The target is LolA from Gammaproteobacteria, the carrier protein that ferries lipoproteins to the outer membrane. The site spans several strands, their neighbouring loops and a short stretch of helix.

Target sequence: MKKPIKNPSCLKLLLLLPVLLPANAAHAVDTEWKVMQRMQSDTAVRIAYRETRILELIDQPWQGSGYLYSLAPDLMIKEQLQPERVLMGIKGDRMLYFDPVNNLRHRGELDAANPLSLHIAFFNALVNADVALLHRVYRVDFDAREQDWLMTLKPRRGDRSGLTVVISGQPGQQAERIEIRQADGDFSEFLLRKDAEGEAIETEVNRLYKELQGN

The binder is a 90-residue miniprotein with an N-terminal loop and three helices.

Starting sequence: MIELEEDDELGLYIIDLLREYRQGVKKAAKNSENEEEFKEKKRKVKKKLMDKLERIVKKHYPDSSEEEKKEKYEKYKKILEDIIKKFEDD

Co-folded model of the target and the binder:
């Protein structure tokens, strides 16, 4: 589909665009796509986390810590080590829970509205770079700033979840902070640090999965 | 072994409520100077738990009758109380 010639003003405008874009701005800017690509891994990954939650039943902020494990295509495990050991995981569309201290188990469908499922499902989507899922569920805004980048996920129009997620990291780096805020006042903050990856981590993930299954 | 019914509609919510309750009771114990104060704080934590359960039931079954919502609430209240008793008896 060709138009005949040609507005000389359009040519002059096109020539001005390169002059108006400082080279340092063009080279330094993170994008949503670049961040999601950096989160992706072809091997098993272990991410250290610290979690702060503000919960209705607890007068002071609750804190926990442990590891998040990912093994493509569809396995994510959260191993809480502090204050007590708890395993939570997603395999495909199934949610698994095991509290070895209290000998308590549960299995069910993944429920994105539930806070336990929500945290793990978010980590799974981020690590697997499931951009289409994120945009299907949320309105996604990305802001590259001089000191950090910020990805904000808000409910789409007509969605009554009231969920807001803010993900951030240093320029050129992976996500290091996730804030999850729900309409009912539940608030969680995760501080993340990629800790390890590779075959040894894959072995550890599989061992944790067997424990979570209840062999 | 304590195991909730597989694929229970509120099973994950019950798990999350139990986790929150246990942490609330733990905080109550640490912030209490004697047994009477602990029992009072624990009673308040349990009241908040059951109030939160009621809100979860109402939110999850918005089209159910008030009688049906009450039946759901009583079901899960009993499940929570039974599990809590097992935790405290061990």
């Amino acid at each position: 589909m060709k138009k005949p010639i040609k507005n000389p003003s359009c040519l002059k405008l096109l020539l001005l665009l390169p002059v108006l874009l400082p080279a340092n701005a063009a080279h330094a800017v993170d994008t949503e796509w670049k961040v999601m690509q950096r989160m992706q891994s072809d091997t098993a990954v272990r991410i250290a986390y610290r979690e702060t939650r503000i919960l209705e039943l607890i007068d002071q902020p609750w804190q926990g810590s442990g590891y998040l494990y990912s093994l493509a295509p569809d396995l994510m495990i959260k191993e809480q080590l502090q204050p007590e050991r708890v395993l939570m995981g997603i395999k495909g569309d199934r949610m698994l829970y095991f509290d070895p201290v209290n000998n308590l188990r549960h299995r069910g469908e993944l429920d994105a509205a539930n806070p336990l499922s929500l945290h793990i499902a978010f980590f799974n989507a981020l690590v697997n770079a499931d951009v289409a899922l994120l945009h299907r569920v949320y309105r996604v805004d990305f802001d590259a700033r001089e000191q950090d980048w910020l990805m904000t996920l808000k409910p789409r129009r007509g969605d009554r979840s009231g969920l807001t997620v803010v993900i951030s990291g240093q320029p050129g780096q992976q996500a290091e902070r996730i804030e999850i805020r729900q309409a009912d006042g539940d608030f969680s903050e995760f501080l993340l640090r990629k800790d390890a990856e590779g075959e040894a981590i894959e072995t550890e993930v599989n061992r944790l999965y067997k424990e979570l299954q209840g062999n | 072994m304590i195991e909730l019914e597989e694929d229970d509609e509120l099973g994950l919510y019950i798990i999350d409520l139990l986790r929150e309750y246990r942490q609330g009771v733990k905080k109550a114990a640490k912030n209490s100077e004697n047994e009477e104060e602990f029992k009072e704080k624990k009673r308040k934590v349990k009241k908040k738990l059951m109030d939160k359960l009621e809100r979860i039931v109402k939110k999850h079954y918005p089209d159910s009758s008030e009688e049906e919502k009450k039946e759901k609430y009583e079901k899960y209240k009993k499940i929570l109380e039974d599990i809590i008793k097992k935790f405290e008896d061990d």

All structures and outcomes here are computed predictions, untested by experiment. Each variant is made from the running best, initially the starting design, and compared with it. Substituted residues always belong to the binder, and the partners they touch to the target.

What do E6P, E20Y and R55E do together? Glu6 forms a salt bridge with target Arg94, Glu20 hydrogen-bonds to the backbone of Glu56 and Leu57, and Arg55 pairs with Glu56.

Result: The variant is far inferior by the score, and the binder cannot be placed reliably. Removing polar partners while setting a negative charge beside target Glu56 may be responsible.

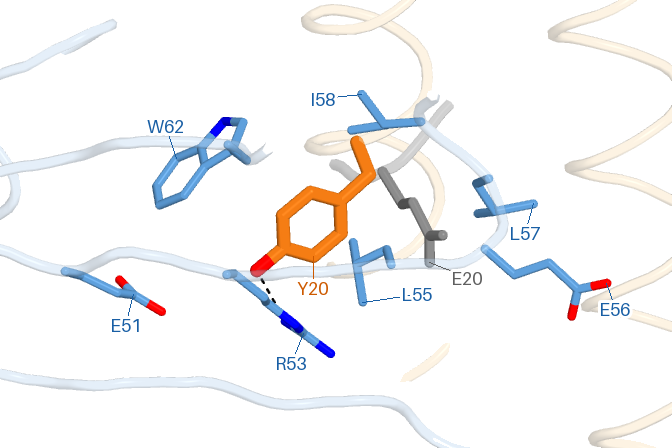
E20Y near target Leu55, Glu56 and Leu57, with the old side chain gray, the new one orange and target residues blue. Throughout, dashed lines are the polar contacts of just the one model drawn; some don't hold up in repeat predictions, and the text doesn't count them.

How do I15M and Y21R fare? In helix 1, Ile15 rests against target Tyr97, Leu104, His106 and Leu116, while Tyr21 grazes Leu57.

Result: By the score, this pair is far inferior. Met15 loses Leu116, Arg21 stays peripheral, and the binder's N-terminal loop changes its backbone hydrogen bonds. Methionine may fit this hydrophobic patch less well than branched isoleucine.

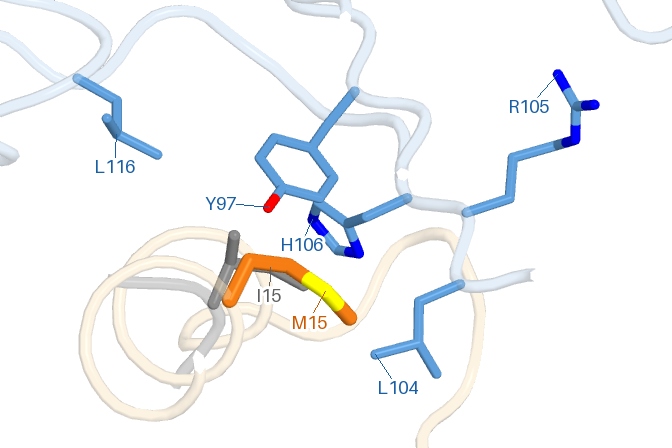
I15M among target Tyr97, Leu104, His106 and Leu116.

What follows from L4Y and D8N in the N-terminal loop? Leu4 touches target His106 and makes a backbone hydrogen bond with Arg105; Asp8 only brushes His106.

Result: A far inferior design by the score. Tyr4 keeps the backbone bond but contacts Leu104 instead of His106, and Asn8 has no lasting partner. Binder Glu6 and Asp7 both lose Arg94, suggesting a displaced loop.

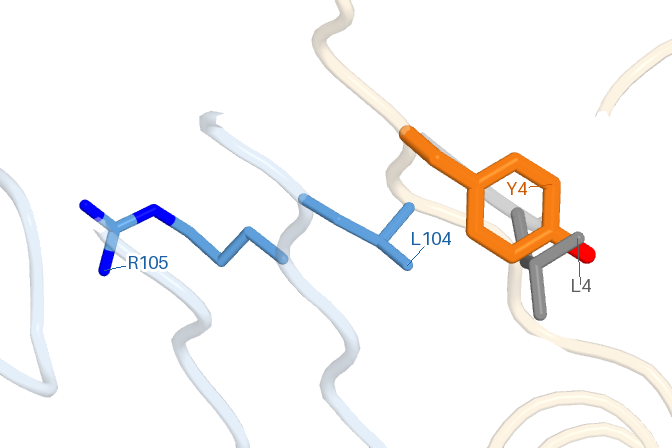
L4Y beside target Leu104 and Arg105, with the old binder laid onto the new pose.

What about E3Q with L49E? Glu3 forms a salt bridge with target Arg107, and Leu49, in helix 2, leans on Leu57.

Result: This variant is far inferior by the score, with no dependable binding arrangement. A carboxylate against leucine is probably costly, though the lost charge at position 3 could contribute.

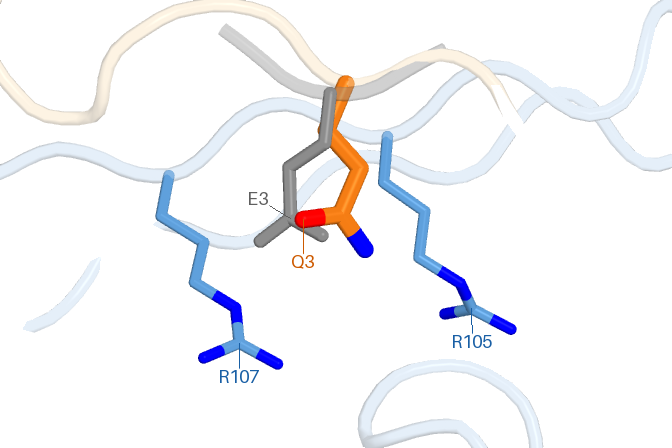
E3Q near target Arg105 and Arg107.

How does the design respond to D7H and D16V? Asp7 pairs with target Arg94 and hydrogen-bonds to the backbone of Arg107 and Glu109. Asp16 pairs with Arg53 and touches Leu116.

Result: It becomes far inferior by the score, and its placement is uncertain. Disrupting the Asp7 network is a plausible cause, but the substitutions cannot be separated.

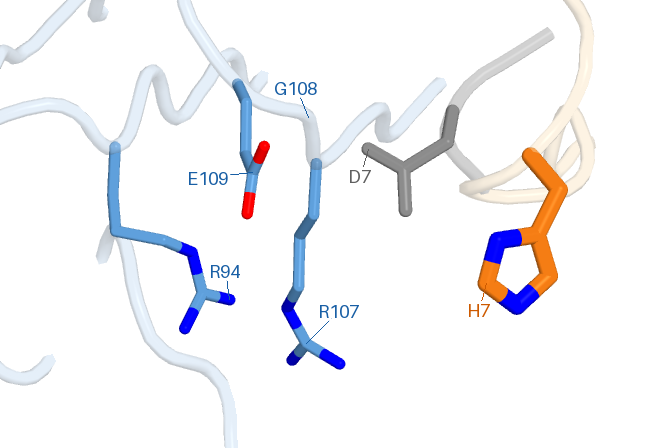
D7H near target Arg94, Arg107 and Glu109.

What happens with D7S, L12Q and R22Y? Asp7 makes the bonds just described, Leu12 contacts target Met95, His106 and Asn114, and Arg22 pairs with Glu84.

Result: The combination is far inferior by the score. Gln12 gains hydrogen bonds to Glu109, Asp111, Asn114 and Ser117, but Ser7 disengages and Tyr22 merely skims Asn102. The new bonds apparently cannot replace the lost salt bridges and packing.

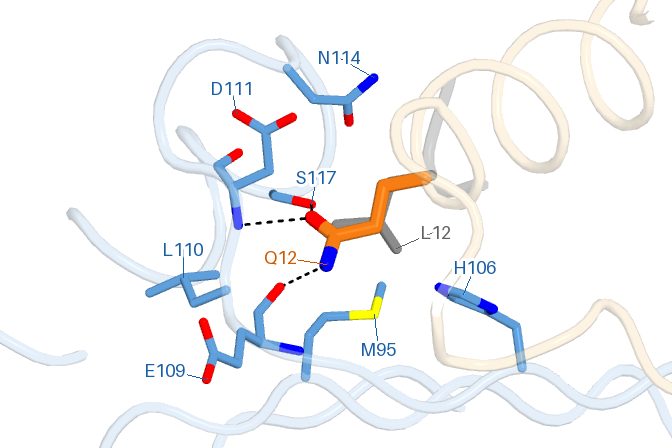
L12Q among target Met95, Glu109, Asp111, Asn114 and Ser117.

Where do L4A and R55L lead? Leu4 lies against target His106, and Arg55, in helix 2, pairs with Glu56.

Result: To a variant far inferior by the score, with no trustworthy model of the complex. Alanine offers less packing surface and leucine cannot form a salt bridge, so either could be responsible.

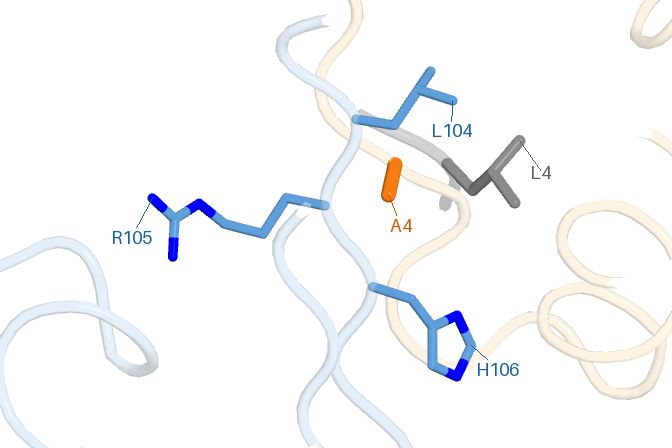
L4A beside target Leu104, Arg105 and His106.

What is the effect of K27V and L49M? Lys27, in helix 1, just reaches target Ile58 and Gln60, while Leu49 contacts Leu57.

Result: Superior by the score, this variant becomes the running best, and both substitutions carry forward. Val27 settles against Ile58 and Gln60, and Met49 retains Leu57. Closer nonpolar packing on this target loop may outweigh the backbone hydrogen bonds lost at binder Ile2.

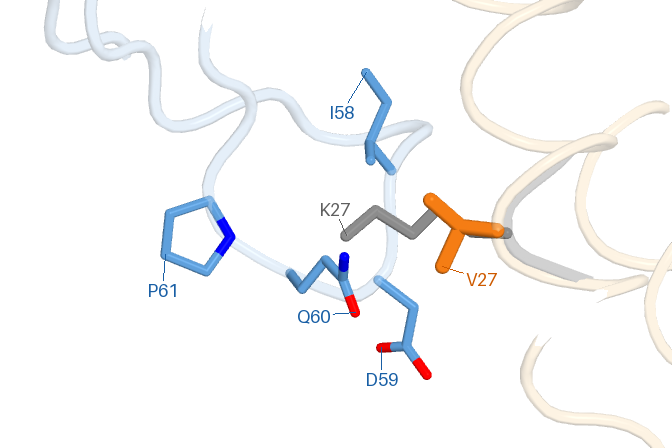
K27V beside target Ile58, Asp59 and Gln60.

How do I15L, L18Y and R55H compare? Ile15 sits on the patch that includes target Leu116, Leu18 lightly touches Leu104, and Arg55 pairs with Glu56.

Result: They are far inferior by the score. Tyr18 adds a hydrogen bond to Asn102, but Leu15 loses Leu116, His55 finds no stable partner, and the binder's loop releases Arg94. Those losses probably exceed the gain.

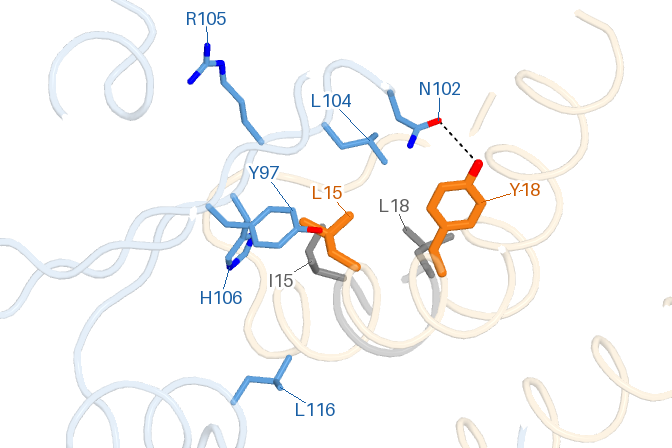
I15L and L18Y near target Tyr97, Asn102, Leu104 and Leu116.

What comes of I15R with E20T? Ile15 occupies that same patch, and Glu20 lies along target Leu55, Leu57 and Ile58, hydrogen-bonding to their loop's backbone.

Result: The score marks the variant as far inferior. Arg15 bonds to the backbone of Arg105 but loses Leu116, and Thr20 keeps only Leu55. The salt bridges to target Arg94 also disappear. A long, charged side chain likely suits position 15 poorly.

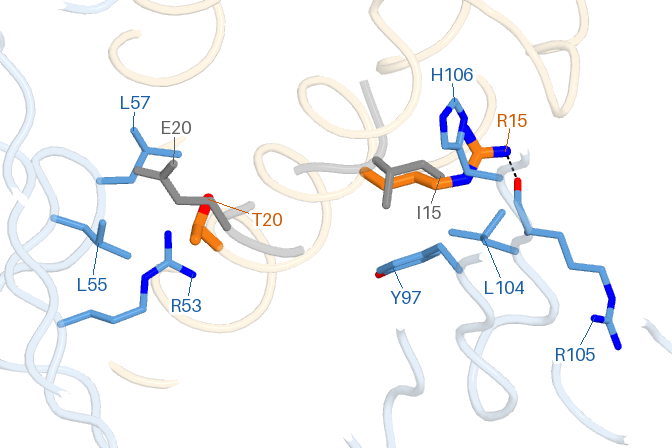
I15R and E20T near target Leu55, Tyr97, Arg105 and His106.

What do Y13G and E20M change? Tyr13 rests on target Asn114 and Pro115, and Glu20 bonds to the backbone of Glu56 and Leu57.

Result: The design is inferior by the score. Gly13 scarcely contacts the target, while Met20 keeps Leu55 and Leu57 without the hydrogen bonds. Lost contacts may explain this, and glycine could also loosen the helix.

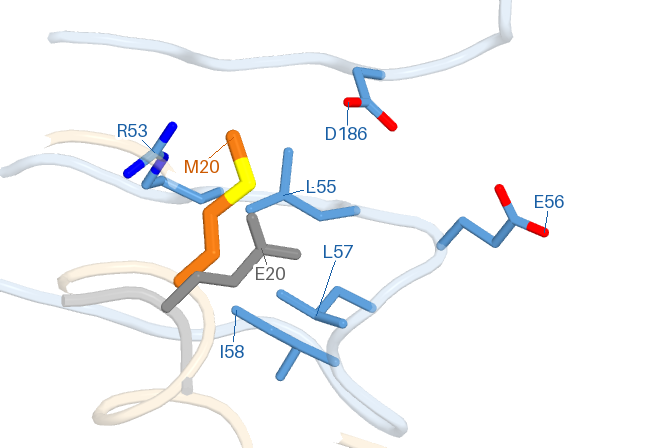
E20M beside target Leu55, Glu56 and Leu57.

How do E6A and V27A perform? Glu6 pairs with target Arg94 and touches Arg107; Val27 contacts Ile58 and Gln60.

Result: Together they are far inferior by the score. Ala6 still touches Arg107, but neither it nor binder Asp7 pairs with Arg94, and Ala27 hardly reaches Ile58. Trimming contacts in separate parts of the interface probably adds up.

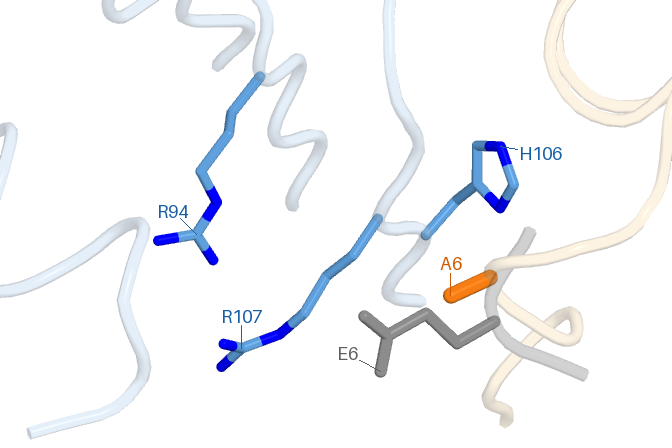
E6A near target Arg94, His106 and Arg107.

What about L12F with D16S? Leu12 touches target Met95, His106 and Asn114, while Asp16 pairs with Arg53 and contacts Leu116.

Result: This pair is superior by the score and joins the running best. Phe12 spreads across Met95, His106, Arg107, Gly108 and Leu116. Ser16 gives up the salt bridge, and binder Glu20 now lies near the like-charged target Asp186. The ring's broader packing plausibly pays for both.

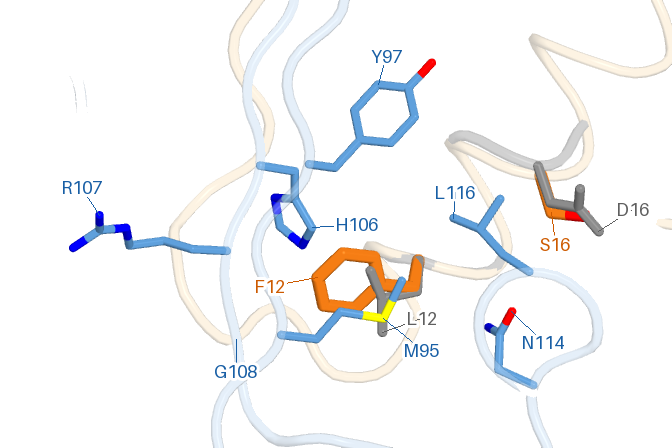
L12F and D16S near target Met95, His106, Gly108 and Leu116.

What follows from Y13H, Q23E and D90Q? Tyr13 now hydrogen-bonds to target Asp111 besides touching Asn114 and Pro115. Gln23 lies against Ile58 and hydrogen-bonds to Trp62, and the terminal Asp90 has no regular partner.

Result: By the score the variant is superior, and all three substitutions enter the running best. His13 keeps only Pro115, Glu23 preserves the glutamine's contacts, and Gln90 brushes Asn102. Binder Ile2 regains backbone bonds to Asn103 and Arg105, but the contacts at the substituted positions do not explain the gain.

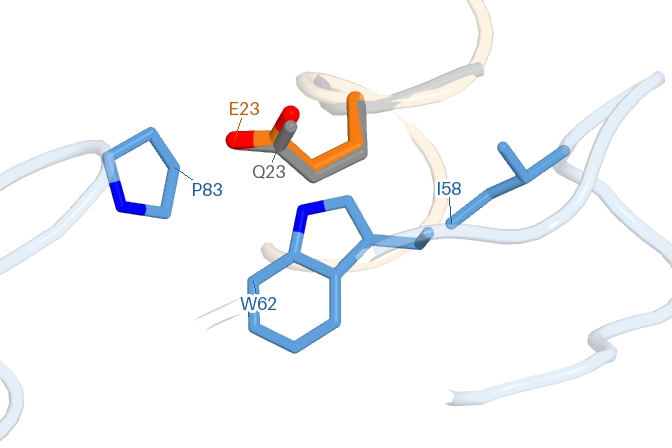
Q23E beside target Ile58, Trp62 and Pro83.

How do G11F, E23I and K30R fare in helix 1? Gly11 and Lys30 make glancing contact with target His106 and Gln60, respectively, and Glu23 hydrogen-bonds to Trp62.

Result: Far inferior by the score, this variant has no reliable position on the target. Phenylalanine may crowd His106, and isoleucine's side chain cannot accept a hydrogen bond from Trp62.

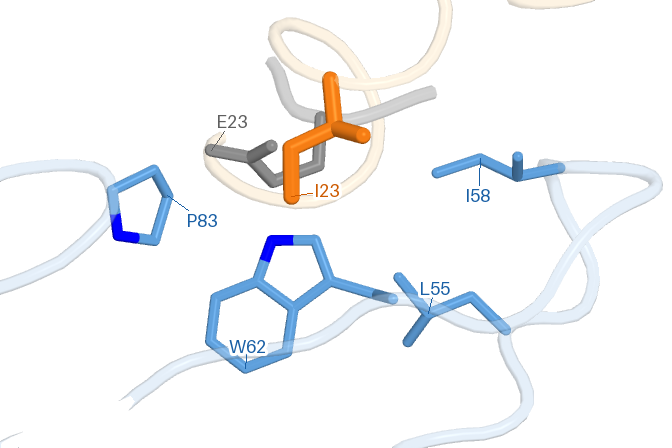
E23I near target Leu55, Ile58 and Trp62.

What happens with L4I and F12L? Leu4 touches target His106, and Phe12 covers Met95, His106 through Gly108, Asn114 and Leu116.

Result: The variant is inferior by the score. Ile4 retains His106, but Leu12 loses Arg107, Gly108 and Leu116 while adding a backbone hydrogen bond to Asn114. The smaller footprint is the likely cost.

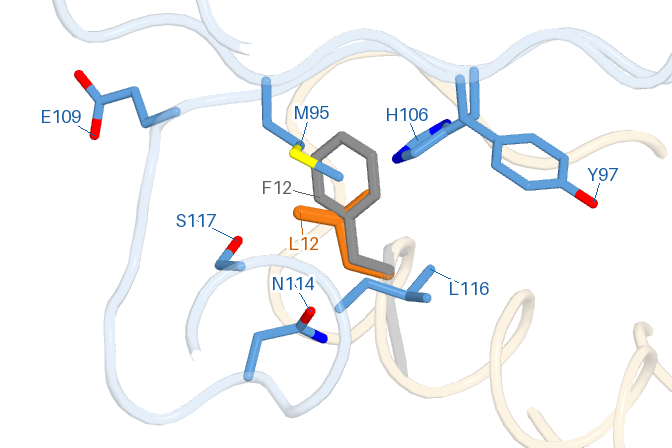
F12L among target Met95, His106, Asn114 and Leu116.

What if L4I accompanies F12W instead? Leu4 again starts against target His106, and Phe12 on the surface around Met95.

Result: The design is about level by the score, so the running best stands. Ile4 touches His106 and makes a backbone hydrogen bond to it. Trp12 keeps the phenylalanine's partners, adds Leu96 and Tyr97, and bonds to the backbone of Glu109. Since only position 12 differs from the previous variant, an aromatic ring appears preferable to leucine here.

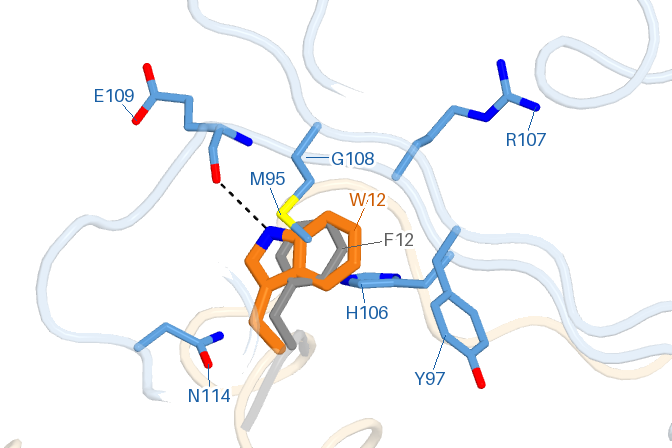
F12W among target Met95, Tyr97, His106 and Glu109.

The best design overall carries L12F, Y13H, D16S, Q23E, K27V, L49M and D90Q. It is far superior to the start by the score, and its interface is predicted with confidence.

Final sequence: MIELEEDDELGFHIISLLREYREGVKVAAKNSENEEEFKEKKRKVKKKMMDKLERIVKKHYPDSSEEEKKEKYEKYKKILEDIIKKFEDQ

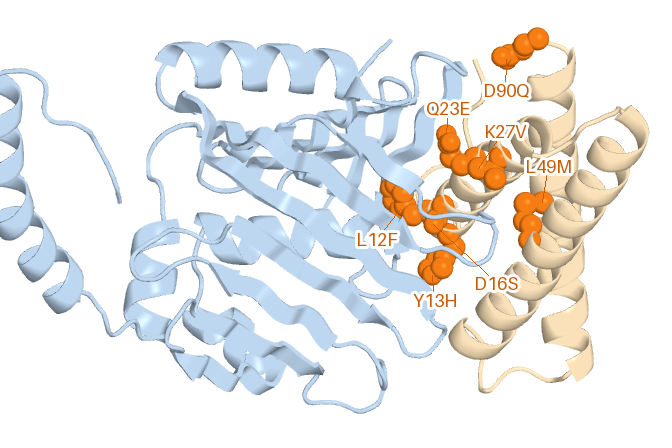
The final complex, with the target pale blue, the binder pale orange and side chains that differ from the start as orange spheres.

What does LolA want from a binder? Because substitutions came in groups, preferences at single positions are inferences. The predictions favor an N-terminal loop running along the target strand from Asn103 to Glu109, with a medium-sized aliphatic residue at binder position 4 and acidic residues at 6 and 7 facing target Arg94.

In helix 1, they favor an aromatic ring at position 12 over target Met95 and His106, and isoleucine at 15, where every replacement lost target Leu116. Binder Glu20 lies along target Leu55 and Leu57, Arg22 pairs with target Glu84, and position 23 suits a hydrogen-bond acceptor for target Trp62. Nonpolar side chains at binder positions 27 and 49 meet target Ile58 and Leu57, while binder Arg55 complements target Glu56.

The predictions disfavor variants that strip the acids at binder positions 6 and 7, put charge at 15 or 49, or greatly change the size of residue 4. The salt bridge from position 16 appears expendable, and new hydrogen bonds are no assurance of progress when established packing and charge pairs are lost.